# A nanobody against a Bacillaceae nickel insertion protein

The starting design is a nanobody (VHH) that sits across a helical stretch of a nickel insertion protein from Bacillaceae and reaches onto the neighbouring loops and strand. All structures and binding outcomes here come from computational prediction, not from measurement.

Target sequence: MEYERGDLQKDFGKGNCCIKTPYGTIRFKQGMMDGRVIRQFPEYGDVKDPARKHEVPFYEVYSAALTSL

Starting nanobody: QVQLQESGGGLVQAGGSLRLSCAASRSLDSLNAMNWYRQPPGMQRELVATIYNYGATSYADSVKGRFTISRDRARNTVYLQMNSLKPEDTGVYYCNALRVNFALMRVISYWGQGTQVTVSS

Co-folded model of the target and the binder:
Amino acid sequence: MEYERGDLQKDFGKGNCCIKTPYGTIRFKQGMMDGRVIRQFPEYGDVKDPARKHEVPFYEVYSAALTSL
Amino acid sequence: QVQLQESGGGLVQAGGSLRLSCAASRSLDSLNAMNWYRQPPGMQRELVATIYNYGATSYADSVKGRFTISRDRARNTVYLQMNSLKPEDTGVYYCNALRVNFALMRVISYWGQGTQVTVSS
């Protein structure tokens, strides 16, 4: 239920917040406009490095992060 | 649109085993994750197990070591092998598929109708 409402948005509070996946813990950044969070996206390096380590595509780790929100 | 159909539920004695199946109407390769959820009587639905497209899995602490999620790509089917069943495992088990639209950064969720699992003491 909550996934269908959130559009990949989660309140992490201040600073980077983390989502656990089988590939590792992924930090999320917030995109801001006028003091409001307008989007959330995973830290590039936190996706790239586990993808290389686990020998899986970048999109696999990226989607694991997004589907775990 | 993805259609999901669960099967394999039933009544089983404590300590017994069941294998649930979830047939998908699309290739599993087009889905980013497949989940099993369960809803115990009078309680909220809870995540039980996940399998990702490249084969990584994760489990709720309450089922680790007893349940195994797996798949058969040729049959577009995901399984949940449930061993050492306990009465607290009783509930309706739902198959769930997740597809990510990366352009929109959206997760699209599809649900099956559920299959009843009852574990008697």

Numbering runs sequentially along each chain, without an antibody scheme. In CDR2, the binder's Y52 and A56 rest on the target loop around P22, while its Y54 lies against target V56, P57, Y59 and E60. CDR3 follows the helix from target Y59 to T67 and extends to L8 and F41. From CDR1, the binder's N32 touches target S63.

## CDR2 and CDR3 along the target helix

Round 1 combines Y54→L/S109→Y and is predicted to be severely damaging. The nanobody no longer settles into a reliable pose. Leucine removes a ring and a hydroxyl that hydrogen-bonded to target Y59, while tyrosine adds bulk where the binder had no steady contact. Either swap could be responsible, and the starting design remains the current lead.

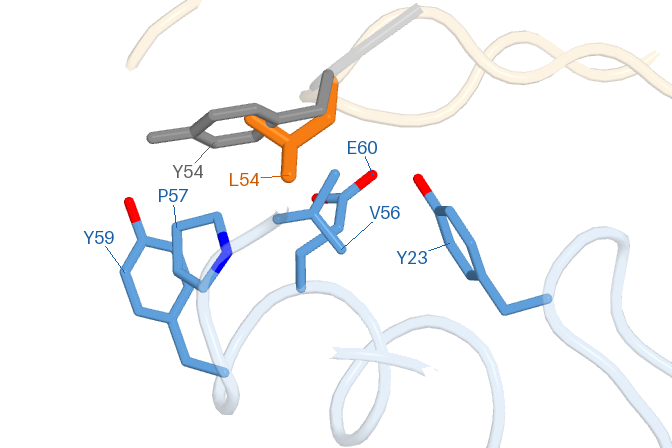
Y54→L, overlaid on the earlier pose near target V56, P57, Y59 and E60, with the old side chain in gray, the new one in orange and target residues in blue. The close-ups each come from a single predicted structure, whose polar contacts are dashed; a bond that most other predictions lack is treated as absent in the text.

With Y52→R/M105→H in round 2, predicted affinity increases. The binder's Y52 lay against target P22 and A64 and hydrogen-bonded to S68. Arginine gives up that bond but adds contact with Y23, a salt bridge to E60 and hydrogen bonds to S63 and T67. Histidine keeps the methionine's contact with target F41 and also reaches L8, Y62 and L66, a largely nonpolar patch that could suit a ring.

There are losses too: the binder's N32 leaves target S63, its A56 leaves P22, and its Y54 drops a backbone hydrogen bond to E60. The credit cannot be divided between the swaps, and both enter the current lead.

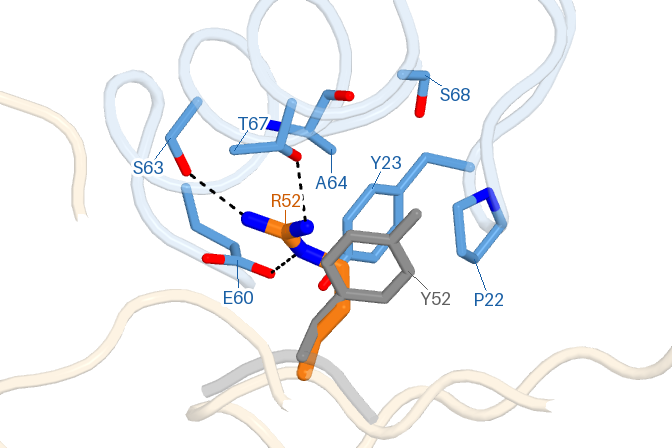
Y52→R among target P22, Y23, E60, S63, A64, T67 and S68.

Round 3, S58→A/R106→D, is predicted to be tolerated, with no clear gain. Alanine sits more closely against target P22 than serine did, aspartate loses the arginine's salt bridge to target D7, and the binder's Y54 eases off Y59. The bridge may matter little, or the effects may cancel. Neither swap is kept.

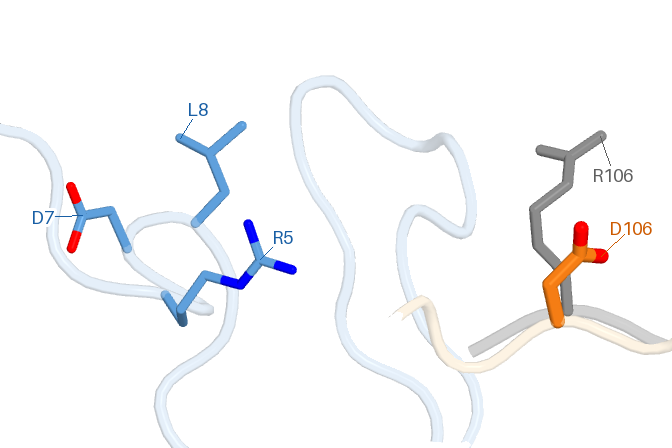
R106→D beside target R5, D7 and L8.

In round 4, L98→K is predicted to stabilize the complex. Lysine lies against target T67 just as leucine did, and the binder's A56 regains P22. A long aliphatic stem with a charged tip may suit a partly exposed site, though no new salt bridge appears to explain the gain. K98 joins the current lead.

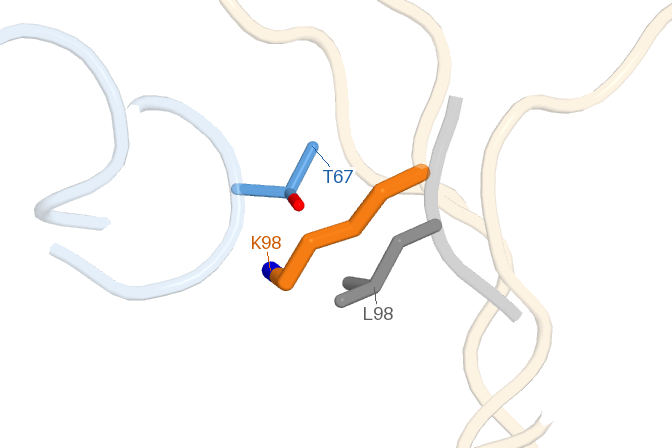
L98→K next to target T67.

V107→H, in round 5, is predicted to destabilize the complex badly. The valine rested on target L66 and T67, and with histidine no dependable binding mode emerges. A larger, polar ring probably fits poorly in this small nonpolar contact, so valine stays.

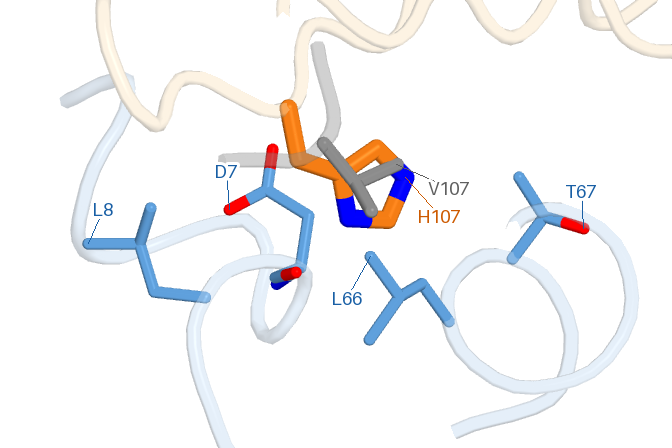
V107→H, overlaid on the earlier pose near target L8, L66 and T67.

## Around target P22 and the N-terminal loop

Round 6 tries S58→K, and predicted affinity is essentially unchanged. The serine only grazed target P22, whereas lysine reaches the backbone of target K20 and forms a hydrogen bond. Such a bond at the rim presumably gains little over one to water, and the swap is not retained.

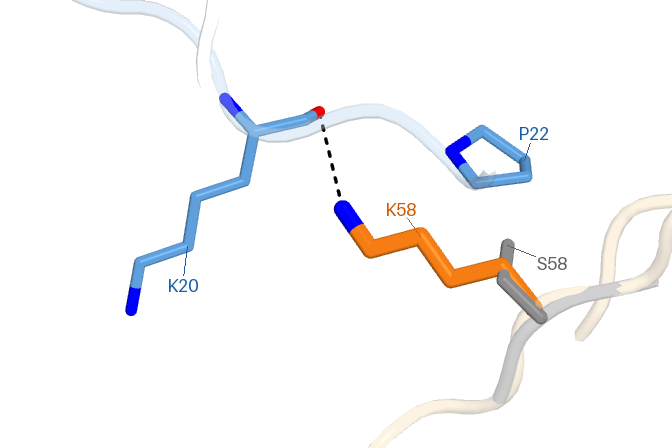
S58→K near target K20 and P22.

After R52→K in round 7, predicted affinity decreases sharply. The complex has no trustworthy pose, although the positive charge is preserved. Arginine's flat guanidinium group could engage target E60, S63 and T67 together while the side chain lay against P22, Y23 and A64. Lysine's compact amine probably cannot replace that shape and bonding, and the current lead keeps R52.

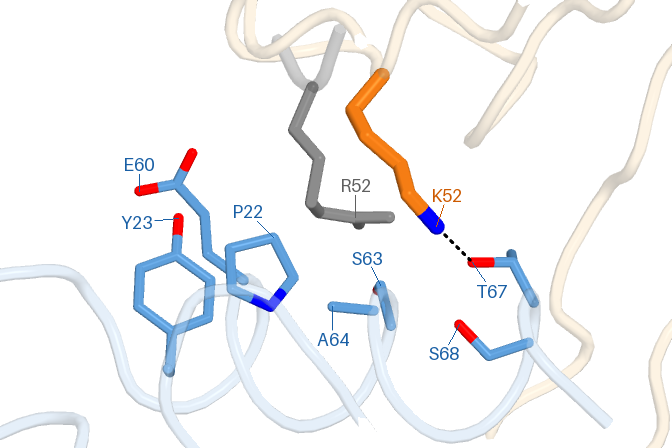
R52→K in the site bordered by target P22, Y23, E60, S63, A64 and T67.

The round 8 swap, I108→T, is predicted to be neutral. Isoleucine had no steady partner, and threonine merely brushes target E4. Meanwhile, contact with target P22 passes from the binder's A56 to its S58. Position 108 appears peripheral, and the swap is set aside.

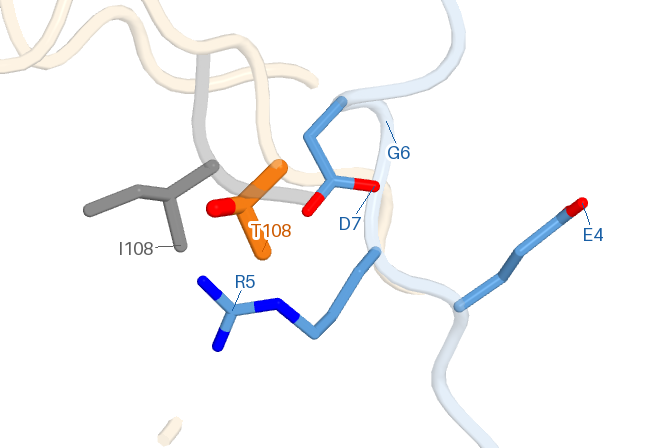
I108→T near target E4, R5, G6 and D7.

Round 9 makes S109→Y on its own, which is predicted to be highly damaging. The nanobody cannot be placed with confidence. Since the serine made no steady contact, lost interactions do not explain this; the ring may crowd the target or disturb the base of CDR3. Serine stays, and the result means that round 1 cannot be blamed specifically on Y54→L.

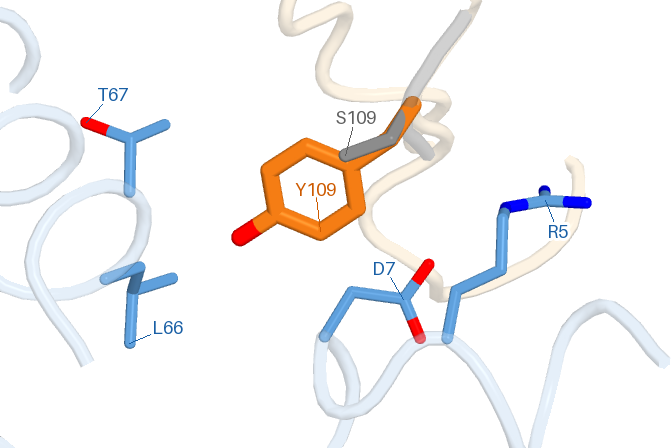
S109→Y, overlaid on the earlier pose near target R5, D7, L66 and T67.

R52→F in round 10 is predicted to be advantageous. Phenylalanine keeps only the contacts with target P22 and A64, giving up the salt bridge and hydrogen bonds. In return, the binder's N32 comes back onto target S63 and its Y54 recovers the backbone hydrogen bond to E60. Tyrosine, arginine and phenylalanine all have a flat group that lysine lacks, so shape seems to matter more here than charge. The current lead takes F52.

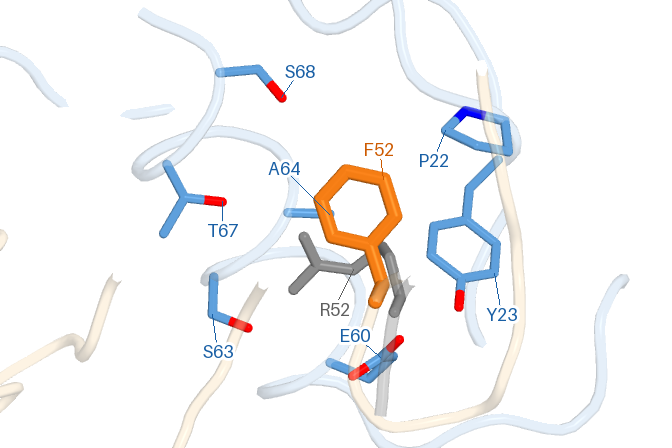
R52→F beside target P22 and A64, with Y23, E60, S63, T67 and S68 also drawn.

For T57→Q in round 11, predicted affinity holds steady. Both side chains make only glancing contact with target P22, so the longer amide seems to find nothing to engage. Threonine is retained.

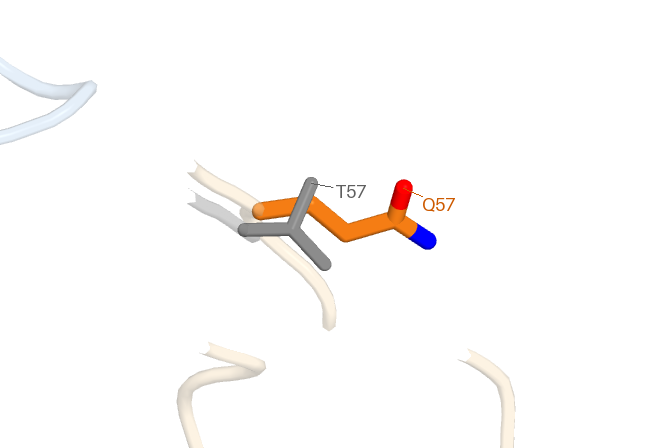
T57→Q, with no target residue close enough to be drawn.

## The helix face from target Y59 to T67

In round 12, Y54→D is predicted to destabilize the complex severely. The tyrosine spread across target V56, P57, Y59 and E60, and the aspartate variant has no convincing docked position. Aspartate offers far less surface and would put a negative charge beside target E60, both plausible penalties. Tyrosine stays.

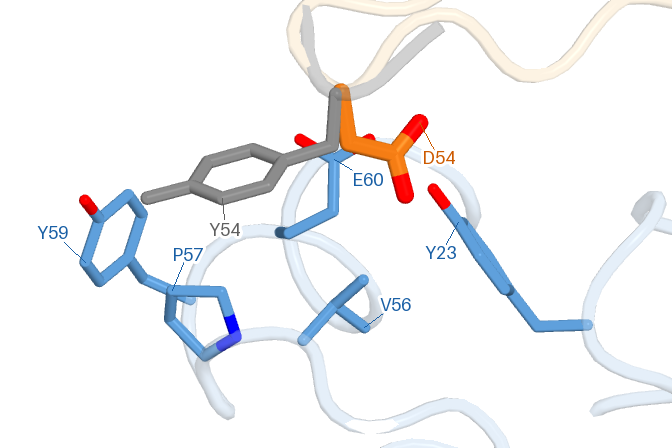
Y54→D, overlaid on the earlier pose near target V56, P57, Y59 and E60.

Round 13 pairs Y54→N/V100→Y, and predicted affinity decreases steeply. Again the binding mode is unresolved. Asparagine removes the ring at 54 without adding charge, while tyrosine puts a large ring where valine fitted against target S63 and L66. Their separate effects are unknown, and neither is carried forward.

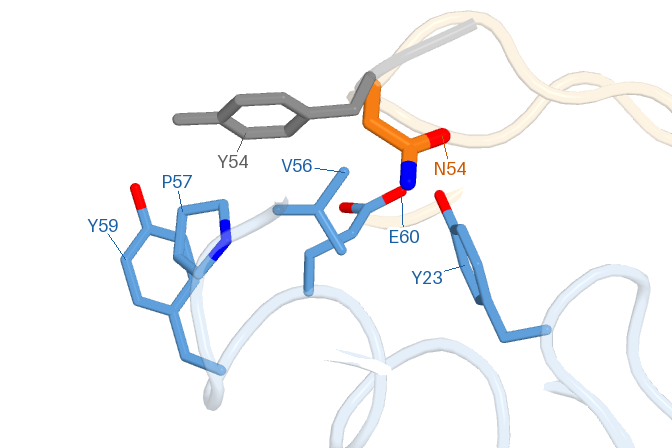
Y54→N, overlaid on the earlier pose near target V56, P57, Y59 and E60.

F102→L, in round 14, is predicted to be tolerated. Leucine still covers target Y59 and Y62 but not S63. The binder's Y54 loses its hydrogen bond to Y59, and its H105 loses both packing and a hydrogen bond with Y62. Hydrophobic bulk at 102 therefore seems sufficient, and those neighbouring bonds dispensable. With nothing gained, the current lead keeps phenylalanine.

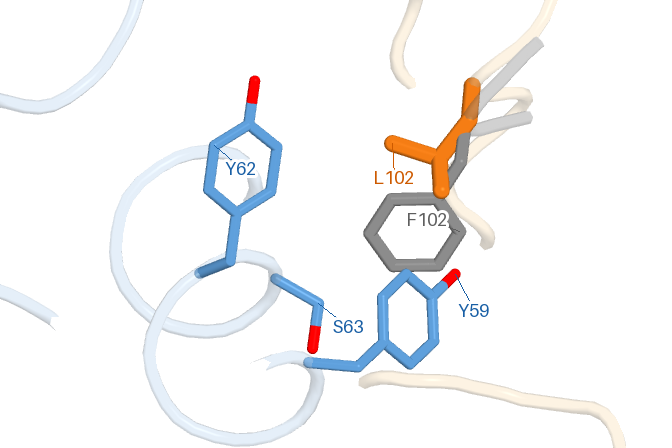
F102→L beside target Y59, Y62 and S63.

Round 15 brings V100→G, predicted to be very damaging. No well-defined complex forms in the model. Glycine removes the side chain that met target S63 and L66 and may also make CDR3 more flexible. Valine, which is kept, probably serves both to fill this space and to steady the loop.

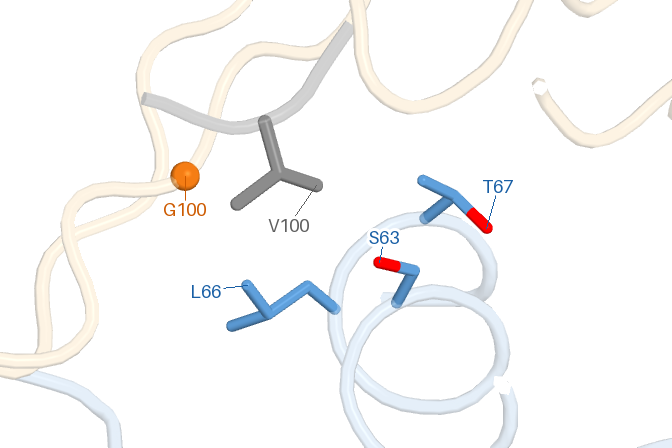
V100→G, overlaid on the earlier pose near target S63, L66 and T67.

With N32→G in round 16, predicted affinity decreases, though less drastically. The asparagine leaned on target S63, and glycine makes no lasting contact. This small CDR1 contribution appears useful, perhaps also because it supports the loop's shape, and N32 remains.

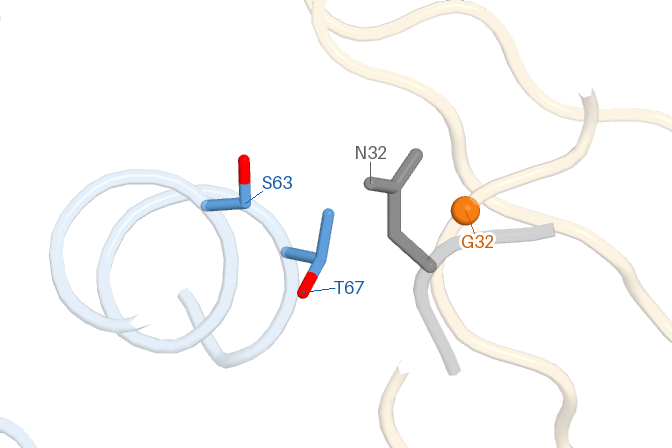
N32→G near target S63 and T67.

## CDR2 beside target E60

Y54→H in round 17 is predicted to leave stability about the same. Histidine covers the same target residues, V56, P57, Y59 and E60, and preserves the backbone hydrogen bond to E60. It trades the hydrogen bond to Y59 for another to E60. Every variant lacking a ring here has fared badly, which suggests an aromatic requirement, although only aspartate was tested alone. The current lead keeps tyrosine.

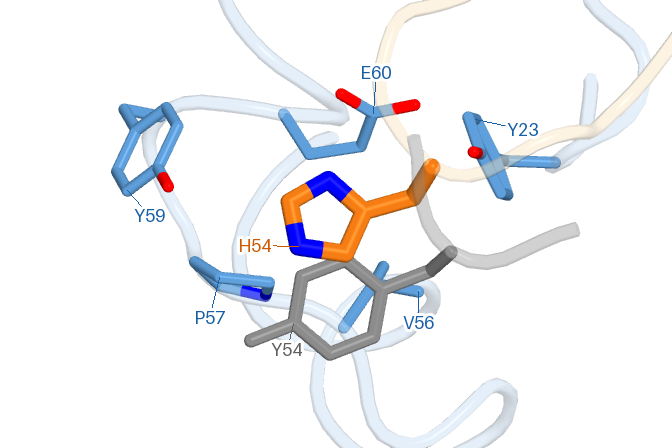
Y54→H against target V56, P57, Y59 and E60.

Round 18, N53→L, is predicted to stabilize the complex. Both residues only skim target E60, so the contacts do not account for the improvement. Leucine might help set the CDR2 turn between the binder's F52 and Y54. It becomes part of the current lead.

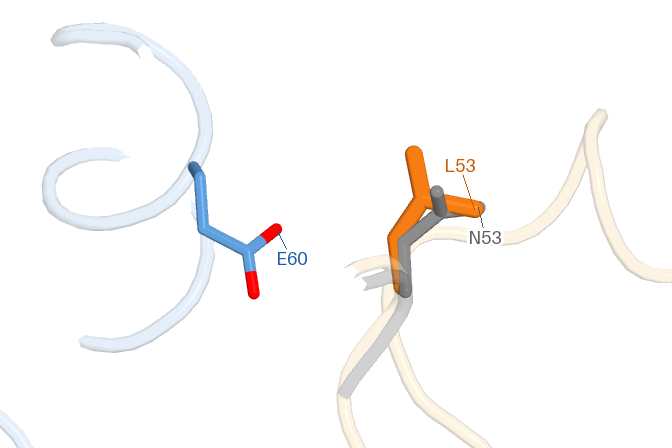
N53→L near target E60, with the old binder overlaid on the new pose.

In round 19, F52→I is predicted to be strongly damaging. Isoleucine keeps target P22 and A64 and even adds Y23 and E60, while the binder's A56 loses P22. Touching more residues is evidently no guarantee of a better fit. Like lysine, isoleucine lacks a flat group, and its branched shape may sit awkwardly here. Phenylalanine stays.

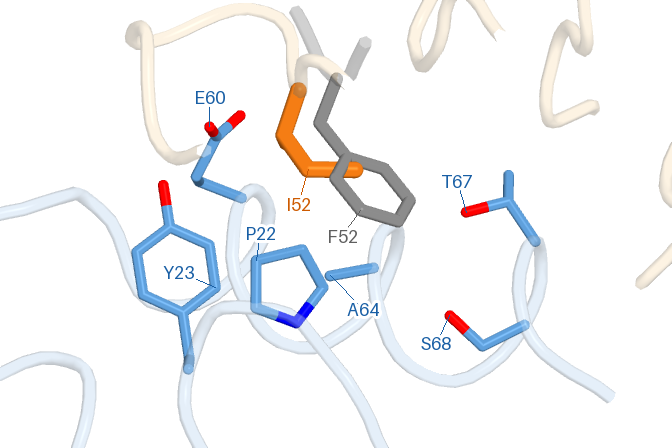
F52→I among target P22, Y23, E60, A64, T67 and S68.

## The whole interface

The best design is the lead from round 18, carrying Y52→F/N53→L/L98→K/M105→H relative to the start. Its predicted affinity is much higher, and its interface is modelled with confidence.

Final nanobody: QVQLQESGGGLVQAGGSLRLSCAASRSLDSLNAMNWYRQPPGMQRELVATIFLYGATSYADSVKGRFTISRDRARNTVYLQMNSLKPEDTGVYYCNAKRVNFALHRVISYWGQGTQVTVSS

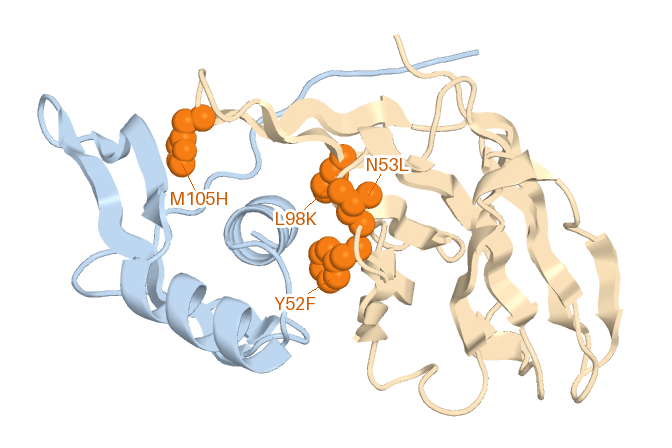
The final complex, with the target in pale blue, the binder in pale orange and side chains that differ from the start as orange spheres.

The predictions favor a binder that covers the target helix from Y59 to T67, with CDR2 rings at one side. At binder position 52 they favor a flat side chain, preferably phenylalanine, against target P22 and A64. At 54 they favor tyrosine or histidine over target V56, P57, Y59 and E60, with leucine next door at 53.

In CDR3, they favor compact valines at 100 and 107 against target S63 and L66, phenylalanine or leucine at 102 on Y59 and Y62, and lysine at 98 beside T67. The binder's H105 ends up against target R39, F41, Y62 and L66, hydrogen-bonding to Y62 and the Q40 backbone, though its benefit was never isolated. In CDR1, N32 is worth keeping on target S63.

The swaps to avoid, by these predictions, are lysine or isoleucine at binder position 52, aspartate at 54, glycine at 32 or 100, histidine at 107 and tyrosine at 109. Changes at 57, 58, 106 and 108 made little difference. Overall, the modelled site rewards side chains that match its shape more reliably than added salt bridges or hydrogen bonds.